User: The target is a gamma carbonic anhydrase family protein from Deinococcus.
Target sequence: MPFYELAGEKPRIAKSAWIAPSADVIGKVIVHDRASVWFGAVLRGDVESLTIGEGSNVQDGAVLHSDPGFPCVLHQNVTVGHRAIIHGATLHEGSLVGMGAIMLNGSSLGKGAMLAAGALLREGQHVEDGMLAVGVPAKVIKVAPSAQNAARYQENARRYQDTCVKLDEVPEP
Starting binder: GERVFVVPILKDDPYLDNTDLADAFAYLDRQGFDLSDGSPENIERIEREVEAYLIRLRDRYRAASQ

The predicted pose of the binder on its target:
């Protein structure tokens, strides 16, 4: 079971959300409807709250945490890629963080904005709606048109909810 | 003027999405392409390279689905 109460604070998980069994979800965490949290992800809500908006996905091995004054907020239909680190940052509707990317305290992605794989978004840096930030440190570029990503993970989460069963023994050959 | 890269292959493609787009630009950055150079020649070159990257990826997805 991936849920931990800490100092009287329990995660609040919407009925339609899917949380992988190997995730760790601690304390002041809210996961909204149709959101998903994938294998090995760590959502540690022991300092400021962490909010996972409706339809958002937090992929395998990602880490969400915060410092005082910097809650972590994902709005609707946000994608957080494999092993990304979201630390005290805000991700607006439809935004995307590429695998292995890092967002530091007070940074933000505007609506539909993107942070490329492996990029580092510095403290307080904002990526404007629909733009893409690339590199270490991230520099902003414009790209058109964009596509949708969160719907695929919403469908995949339903499939896992319905058919993924943890085995207790090594399966036979 | 602002640098705007146009990548039409993504529109309505059943395999490609914004993850692939972000990965393509990350790849070009690592390969030393100057994403900050707004000259028309550089923009066209970057657009061609991104499209080539995405076509290769799409073809791999198609092969894996058959």
């Amino acid at each position: 079971m991936p849920f931990y109460e800490l100092a009287g604070e329990k995660p609040r998980i919407a009925k339609s959300a899917w949380i992988a069994p190997s995730a760790d979800v601690i304390g002041k965490v809210i996961v909204h409807d149709r959101a998903s949290v994938w294998f090995g992800a760590v959502l540690r809500g022991d300092v400021e709250s962490l909010t996972i908006g409706e339809g958002s996905n937090v992929q395998d091995g990602a880490v969400l945490h915060s410092d005082p004054g910097f809650p972590c907020v994902l709005h609707q239909n946000v994608t957080v890629g494999h092993r990304a680190i979201i630390h005290g940052a805000t991700l607006h509707e439809g935004s995307l963080v590429g695998m292995g990317a890092i967002m530091l305290n007070g940074s933000s992605l505007g609506k539909g904005a993107m942070l490329a794989a492996g990029a580092l978004l510095r403290e307080g840096q904002h990526v404007e709606d629909g733009m893409l930030a690339v590199g270490v440190p991230a520099k902003v570029i414009k790209v058109a048109p964009s596509a949708q990503n969160a719907a695929r993970y919403q469908e995949n989460a339903r499939r896992y909810q319905d058919t993924c069963v943890k085995l207790d023994e090594v399966p036979e050959p | 003027g602002e640098r705007v890269f146009v990548v039409p292959i993504l529109k309505d493609d059943p395999y490609l999405d914004n993850t692939d787009l972000a990965d393509a630009f990350a790849y070009l950055d690592r390969q030393g392409f100057d994403l900050s150079d707004g000259s028309p020649e550089n923009i066209e070159r970057i657009e061609r390279e991104v499209e080539a990257y995405l076509i290769r990826l799409r073809d791999r997805y198609r092969a894996a689905s058959q």
Every structure and outcome discussed here is computed by a structure prediction model; none is measured in an assay. The parent always means the best design so far. The first round makes one mutation, S36D. What does it do?

Expert: S36 sits in a binder loop and has no steady contact with the target. The mutation ranks about level with the parent, so the parent stays unchanged. D36 does gain a salt bridge with the target's K139, a natural pairing of opposite charges. The contacts don't show why this extra bridge brings no benefit.

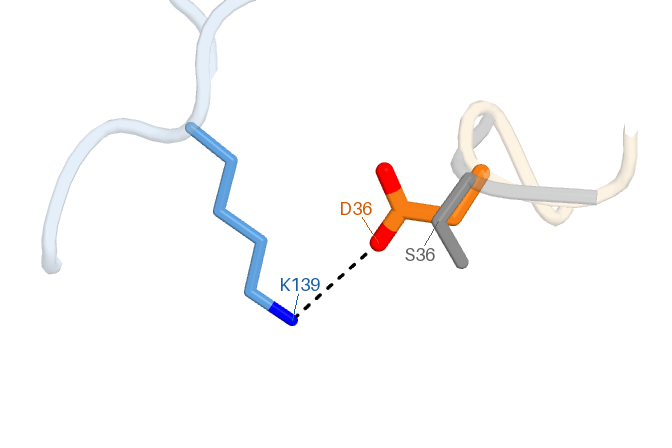
S36D in close-up, with the old side chain gray, the new one orange and the target's K139 blue. Throughout, dashed lines are the polar contacts of just the one model drawn; the description keeps to bonds found in a majority of the models.

User: The next round combines L16F + F25Y + L35M. What were those residues doing?

Expert: L16, in a loop, only grazes the target's R152. F25, in the binder's second helix, packs against the target's L132, I141 and V143, and L35, in a later loop, covers V134 and I141. The triple mutant is predicted to destabilize the complex badly, and the parent is kept. The model finds no placement it trusts, so there are no new contacts to read. One possible factor is the polar hydroxyl that Y25 brings to a greasy patch, but the three changes can't be separated.

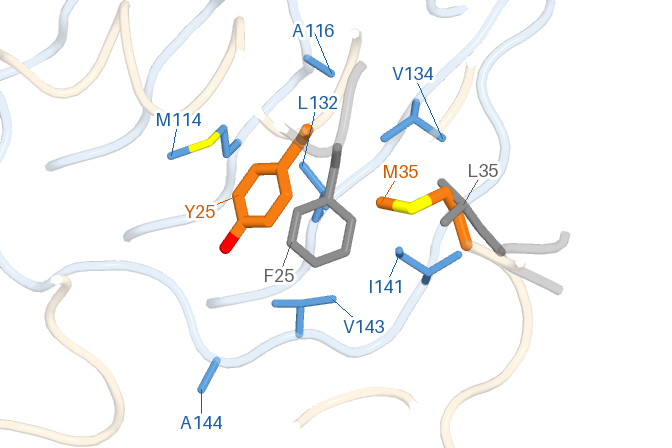
F25Y and L35M in close-up, near the target's L132, V134, I141 and V143.

User: Now V4T + T19F + D29Y. Where do these sit?

Expert: V4 is in the first loop, packed on the target's K142. T19 and D29 are both in helix 2: T19 hydrogen-bonds to the target's N149, and D29 lies against V134. Together the mutations are expected to enhance affinity, and all three are carried into the new parent. T4 now touches K142, V143 and A144. F19 gives up the N149 bond and packs on G81, L96, G98 and M99. Y29 covers V134 and G135, and its side chain hydrogen-bonds to the backbone of V136. The binder's E2 loses its packing on K142. A likely reason is that the two aromatic rings cover more nonpolar surface, though the round doesn't show which mutation matters most.

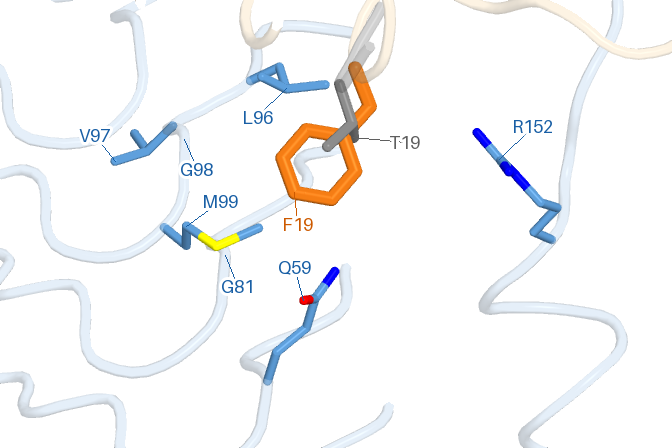
T19F in close-up, beside the target's G81, L96, G98 and M99.

User: What about F19D + D20E + F25W on that parent?

Expert: The parent's F19 packs on the target's G81, L96, G98 and M99. D20, its neighbor in helix 2, barely reaches R152, while F25 fills the patch formed by L132, I141 and V143. This combination scores far below the parent and is dropped. No reliable pose comes out of the prediction. A charged D19 would probably sit poorly against L96 and M99, but W25 or E20 could also contribute.

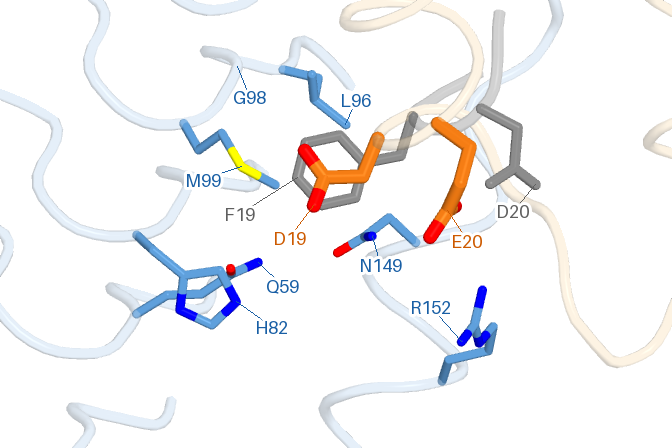
F19D and D20E in close-up, with the target's L96, G98, M99 and R152 among the residues drawn.

User: Then T4D + F5Y + N18Q. What is at stake there?

Expert: T4 packs on the target's K142, V143 and A144. Next to it, F5 packs on I141, and its backbone pairs with the backbones of K142 and A144. N18, in helix 2, rests on M114 and Q148. The modelled interface deteriorates sharply, so the parent stands. The binder is no longer placed with any confidence. Charge alone doesn't account for this, since D4 would lie near the positively charged K142, and nothing here isolates the damaging change.

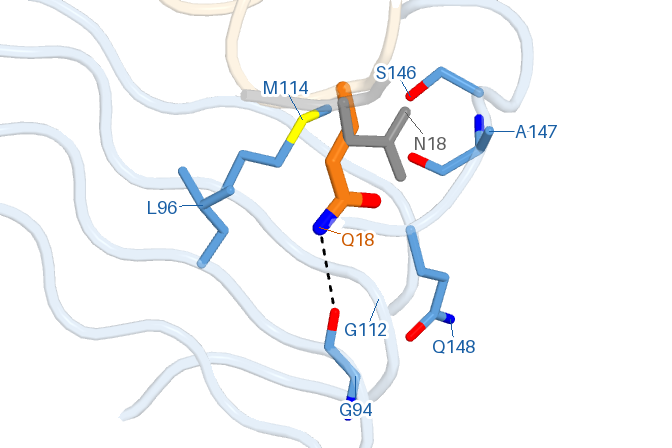
N18Q in close-up, near the target's M114, A147 and Q148.

User: Next is L16F + L21A + A22S. Does helix 2 have room for smaller or more polar residues?

Expert: In the parent, L21 packs on the target's M114 and V143. A22 lightly touches L96, A116, A117 and L132, and L16 has no steady contact. The triple mutant ranks far worse, and none of it is kept. Again the model settles on no dependable arrangement. A21 is probably too small to cover M114 and V143 as leucine does, but L16F and A22S are tested alongside it, so the question stays open.

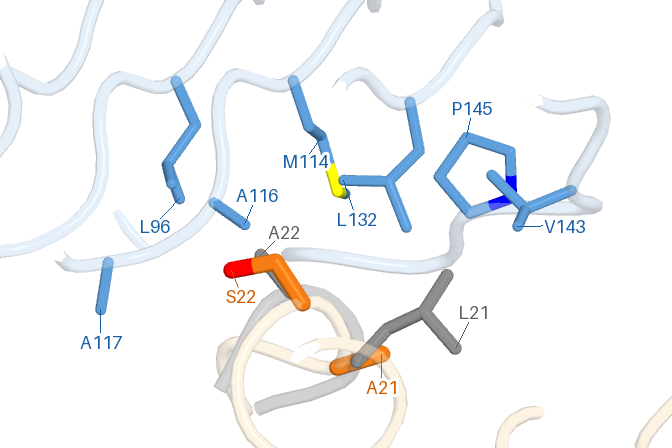
L21A and A22S in close-up, with the target's M114, A116, A117 and V143 among the residues drawn.

User: Moving to the start of the chain: E2D + R3H + V6D. What did the old residues touch?

Expert: Very little. All three are in the first loop. E2 has no steady contact, R3 brushes the target's K142, and V6 brushes A144. The set is predicted to stabilize the complex relative to the parent, and all three mutations are carried forward. D2 and H3 lightly touch K142, and D6 still only grazes A144. These contacts hardly change, so they don't explain the gain.

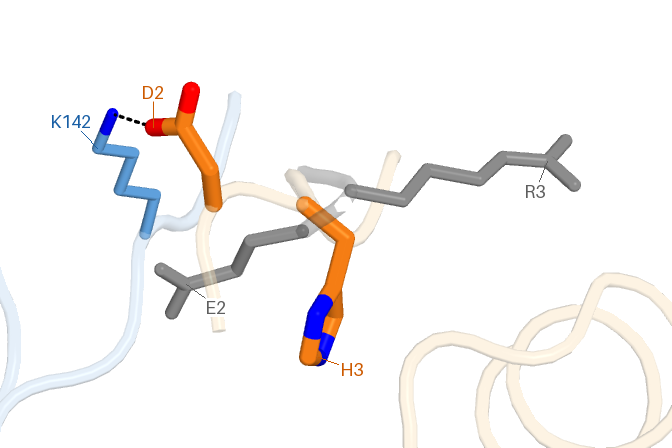
E2D and R3H in close-up, beside the target's K142.

User: And D17S + A26R + L35K?

Expert: D17, in the loop just before helix 2, packs on the target's N149 and forms a salt bridge with R152. A26, in helix 2, sits against A117, and L35 covers V134 and I141. Affinity is expected to fall steeply, and the parent is retained. The variant has no trustworthy pose. S17 can't form the salt bridge, and both R26 and K35 bring charge to nonpolar surroundings. Any of these could be responsible.

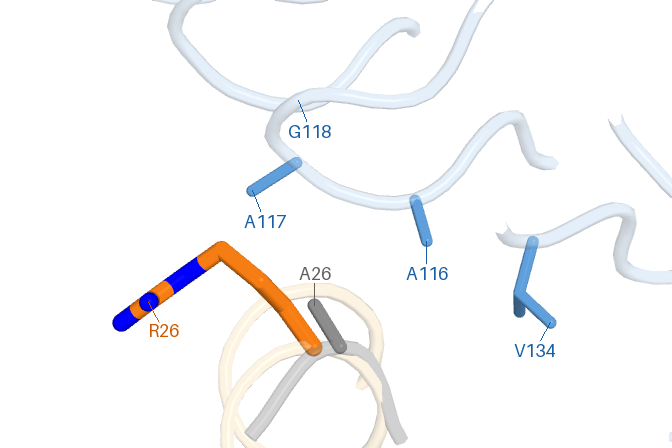
A26R in close-up, near the target's A116, A117 and V134.

User: Here is a gentler one: V7I. What does V7 do in the parent?

Expert: It lightly touches the target's V143, A144 and P145 from the first loop. The mutation neither helps nor hurts noticeably, and V7 stays. I7 has no steady contact of its own. Elsewhere, D6 now packs on A144 and N18 gains a hydrogen bond to S146, while L21 loses its packing on V143. These small gains and losses may roughly cancel.

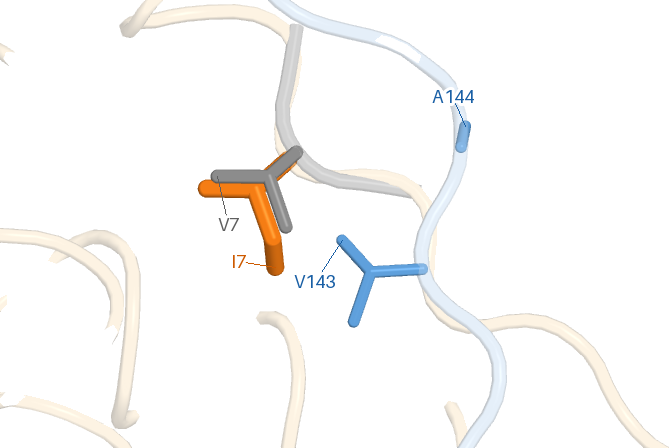
V7I in close-up, beside the target's V143 and A144.

User: What if L16 alone changes, as L16H?

Expert: L16 has no steady contact with the target in the parent. Even so, the mutant scores far below it and is rejected, with no confident placement to examine. Target contacts can't explain this. The leucine may matter to the binder's own fold, where a more polar histidine could fit badly, but that is only an inference.

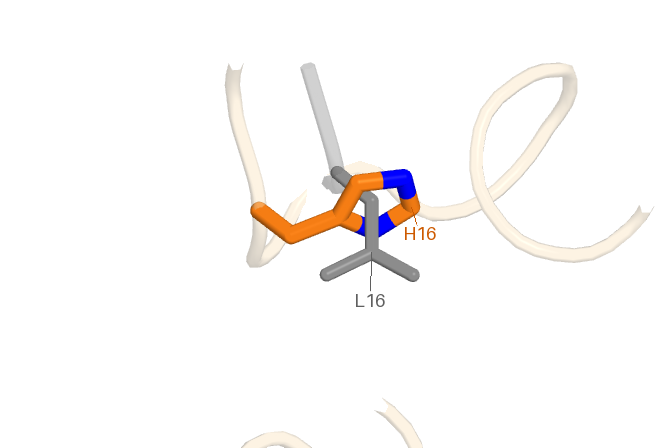
L16H in close-up, where no target residue is close enough to be drawn.

User: D17 also gets a round to itself: D17R. What happens to the salt bridge?

Expert: The parent's D17 packs on the target's N149 and bridges to R152. With arginine there, the complex is predicted to be strongly destabilized, so D17 remains. No reliable new contacts can be described. The likely reason is simple: the mutation swaps an attractive pair of opposite charges for two positive charges that repel.

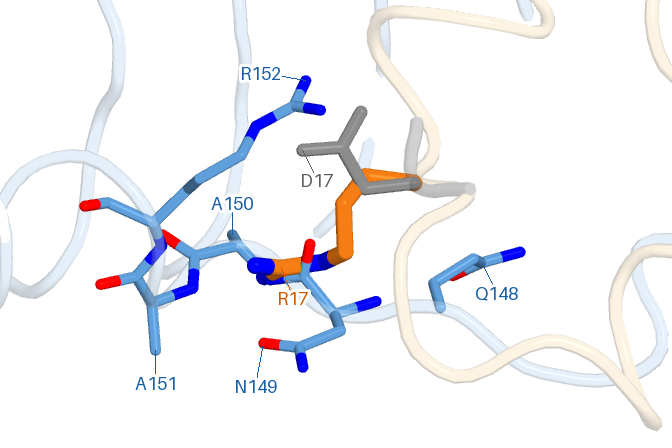
D17R laid onto the earlier design's pose, near the target's N149 and R152.

User: And F5L, one greasy residue for another?

Expert: F5 packs on the target's I141, with its backbone paired to K142 and A144. The mutant ranks far worse than the parent, and F5 is kept. The model gives no firm pose for L5. Both side chains are nonpolar, so greasiness alone seems not to be enough. The flat aromatic ring probably suits this spot better.

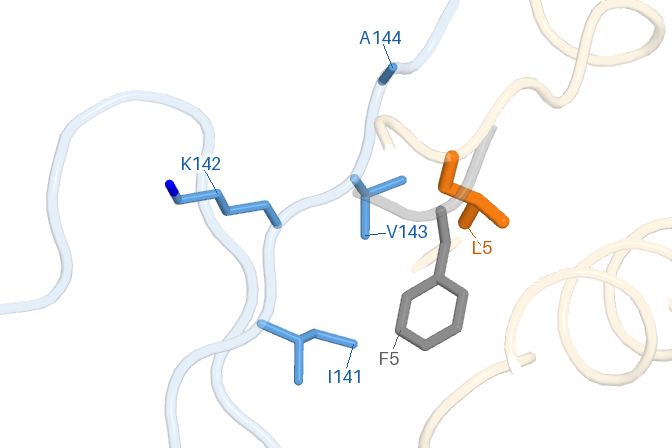
F5L laid onto the earlier design's pose, near the target's I141, K142 and A144.

User: Does A26F do better by adding bulk?

Expert: A26 packs on the target's A117 from helix 2. The modelled interface deteriorates severely with phenylalanine, and the parent is unchanged. The prediction offers no dependable contacts for F26. The ring is probably too large for the space between the helix and the target.

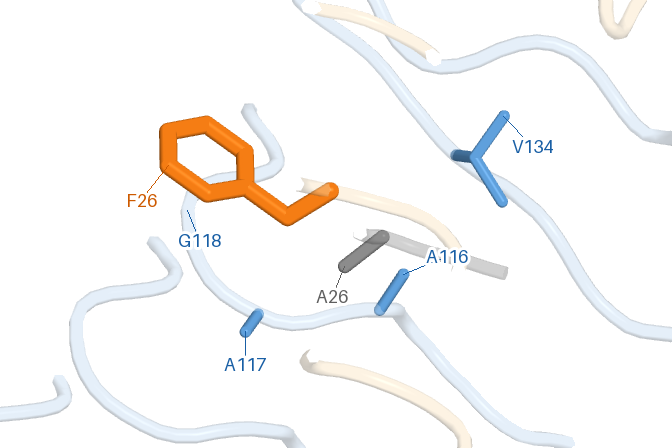
A26F in close-up, near the target's A116, A117 and V134.

User: And in the other direction, A26G?

Expert: This removes the small methyl group that packs on the target's A117. The mutant scores far above the parent, and G26 is carried forward. G26 itself only grazes A116 and A117. Around it, A22 gains a backbone-to-backbone hydrogen bond with A117, and V7 now packs on V143, while D17 loses its packing on N149. Less bulk at position 26 probably lets the helix sit more favorably.

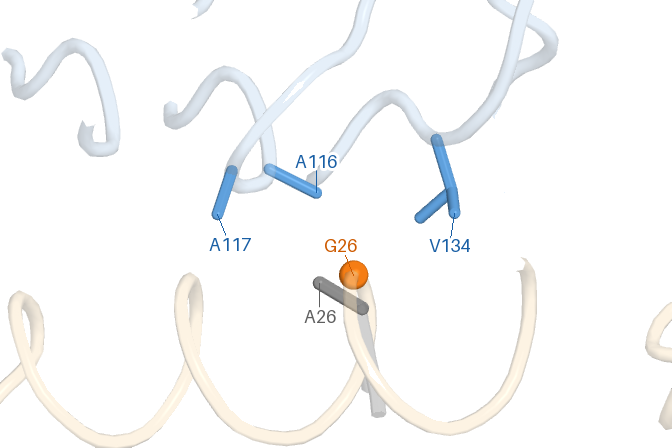
A26G in close-up, beside the target's A116, A117 and V134.

User: Next, F5Y + F19A + A22Y. What do they replace?

Expert: F5 packs on the target's I141 and pairs with K142 and A144 through its backbone. F19 covers Q59, L96 and M99. A22 packs on A116 and shares the backbone bond with A117. The triple mutant is expected to reduce affinity greatly, and the parent holds. It has no confident pose to inspect. A19 is too small to replace the ring's cover, and Y22 adds bulk at a close contact. Either could be to blame.

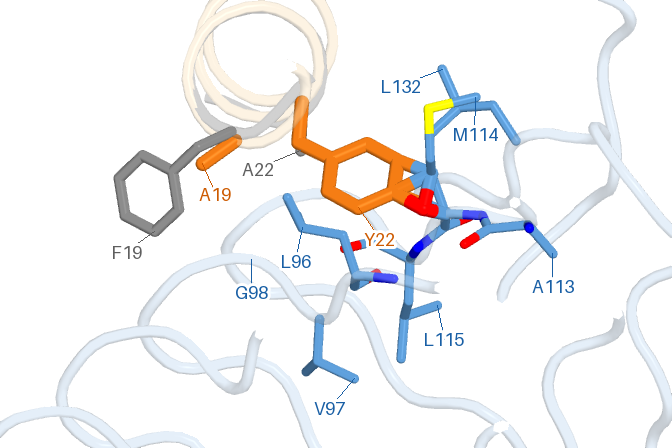
F19A and A22Y in close-up, with the target's L96, M114 and L132 among the residues drawn.

User: What about D13W + L16I + A22R?

Expert: D13 and L16, both in loops, barely touch the target's Q148, while A22 keeps its packing on A116 and its backbone bond with A117. The combination ranks far below the parent and is discarded. The binder can't be placed reliably. A large, charged R22 probably fits poorly beside the two alanines, though the other mutations may also contribute.

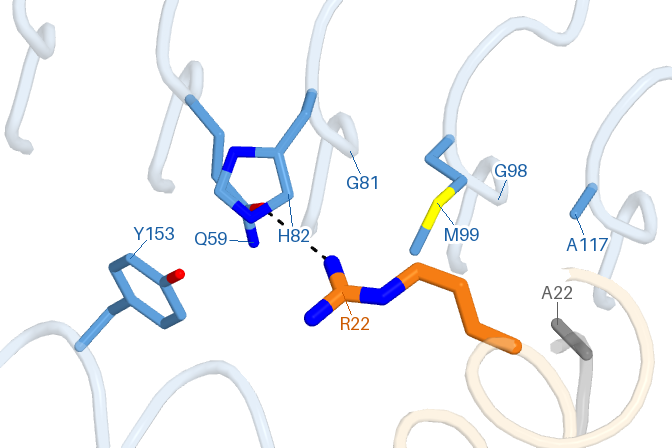
A22R in close-up, with the target's G81, M99 and A117 among the residues drawn.

User: And F5Y + D23T?

Expert: F5 has the contacts already described, and D23, in helix 2, lightly touches the target's M99 and A117. The pair is predicted to stabilize the complex further, and both mutations are carried forward. Y5 keeps the packing on I141 and the backbone bonds, and T23 touches the same residues as before. Elsewhere, L10 packs on S146, the backbone of P14 hydrogen-bonds to R152, and D17 packs on A147, while V7 loses V143. Tyrosine preserves the aromatic ring, but the gain can't be assigned to either mutation.

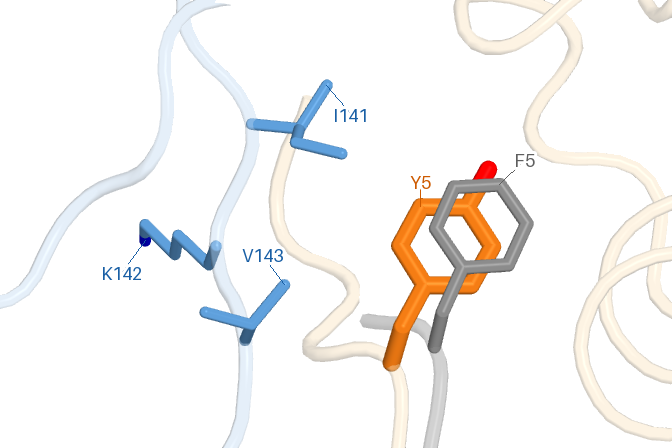
F5Y in close-up, beside the target's I141, K142 and V143.

User: Where does that leave the design?

Expert: This last parent is the overall best, and it ranks far better than the starting binder. Its predicted interface is confident.
Final binder: GDHTYDVPILKDDPYLDNFDLATAFGYLYRQGFDLSDGSPENIERIEREVEAYLIRLRDRYRAASQ

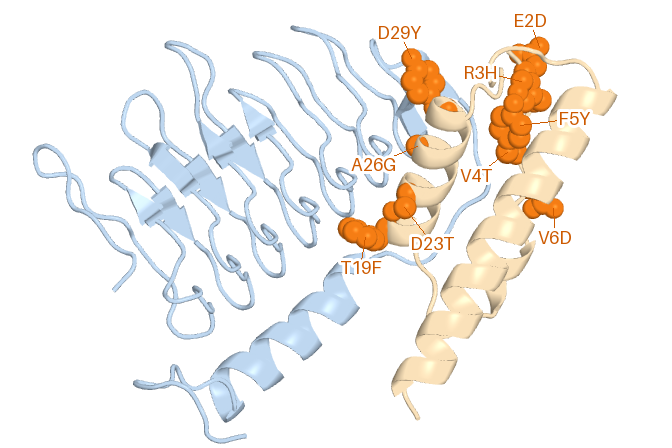
The whole final complex, with the target pale blue, the binder pale orange and the side chains that differ from the start shown as orange spheres.

User: So what does this target want from a binder?

Expert: The predictions favor an aromatic residue at position 5, packed on the target's I141 while the backbone pairs with K142 and A144. Phenylalanine and tyrosine both serve, but leucine does not. In helix 2, they favor nonpolar cover: F19 over L96 and M99, L21 over M114 and V143, and F25 over L132, I141 and V143. Y29 adds packing on V134 and a hydrogen bond to the backbone of V136. Replacements at 19, 21 and 25 fail only in combinations, so their individual costs are uncertain.

Position 17 needs a negative charge to meet the target's R152; arginine there is strongly disfavored. Position 26 needs to be tiny, with glycine far ahead of alanine and phenylalanine far behind. A22 is best left small too, although its larger replacements are tested only in groups. L35 suits V134, while its swaps to methionine and lysine also come only in losing groups.

Finally, leave L16 alone. It hardly touches the target, yet L16H fails by itself, and every combination that changes L16 fails too. A residue can matter without being part of the interface.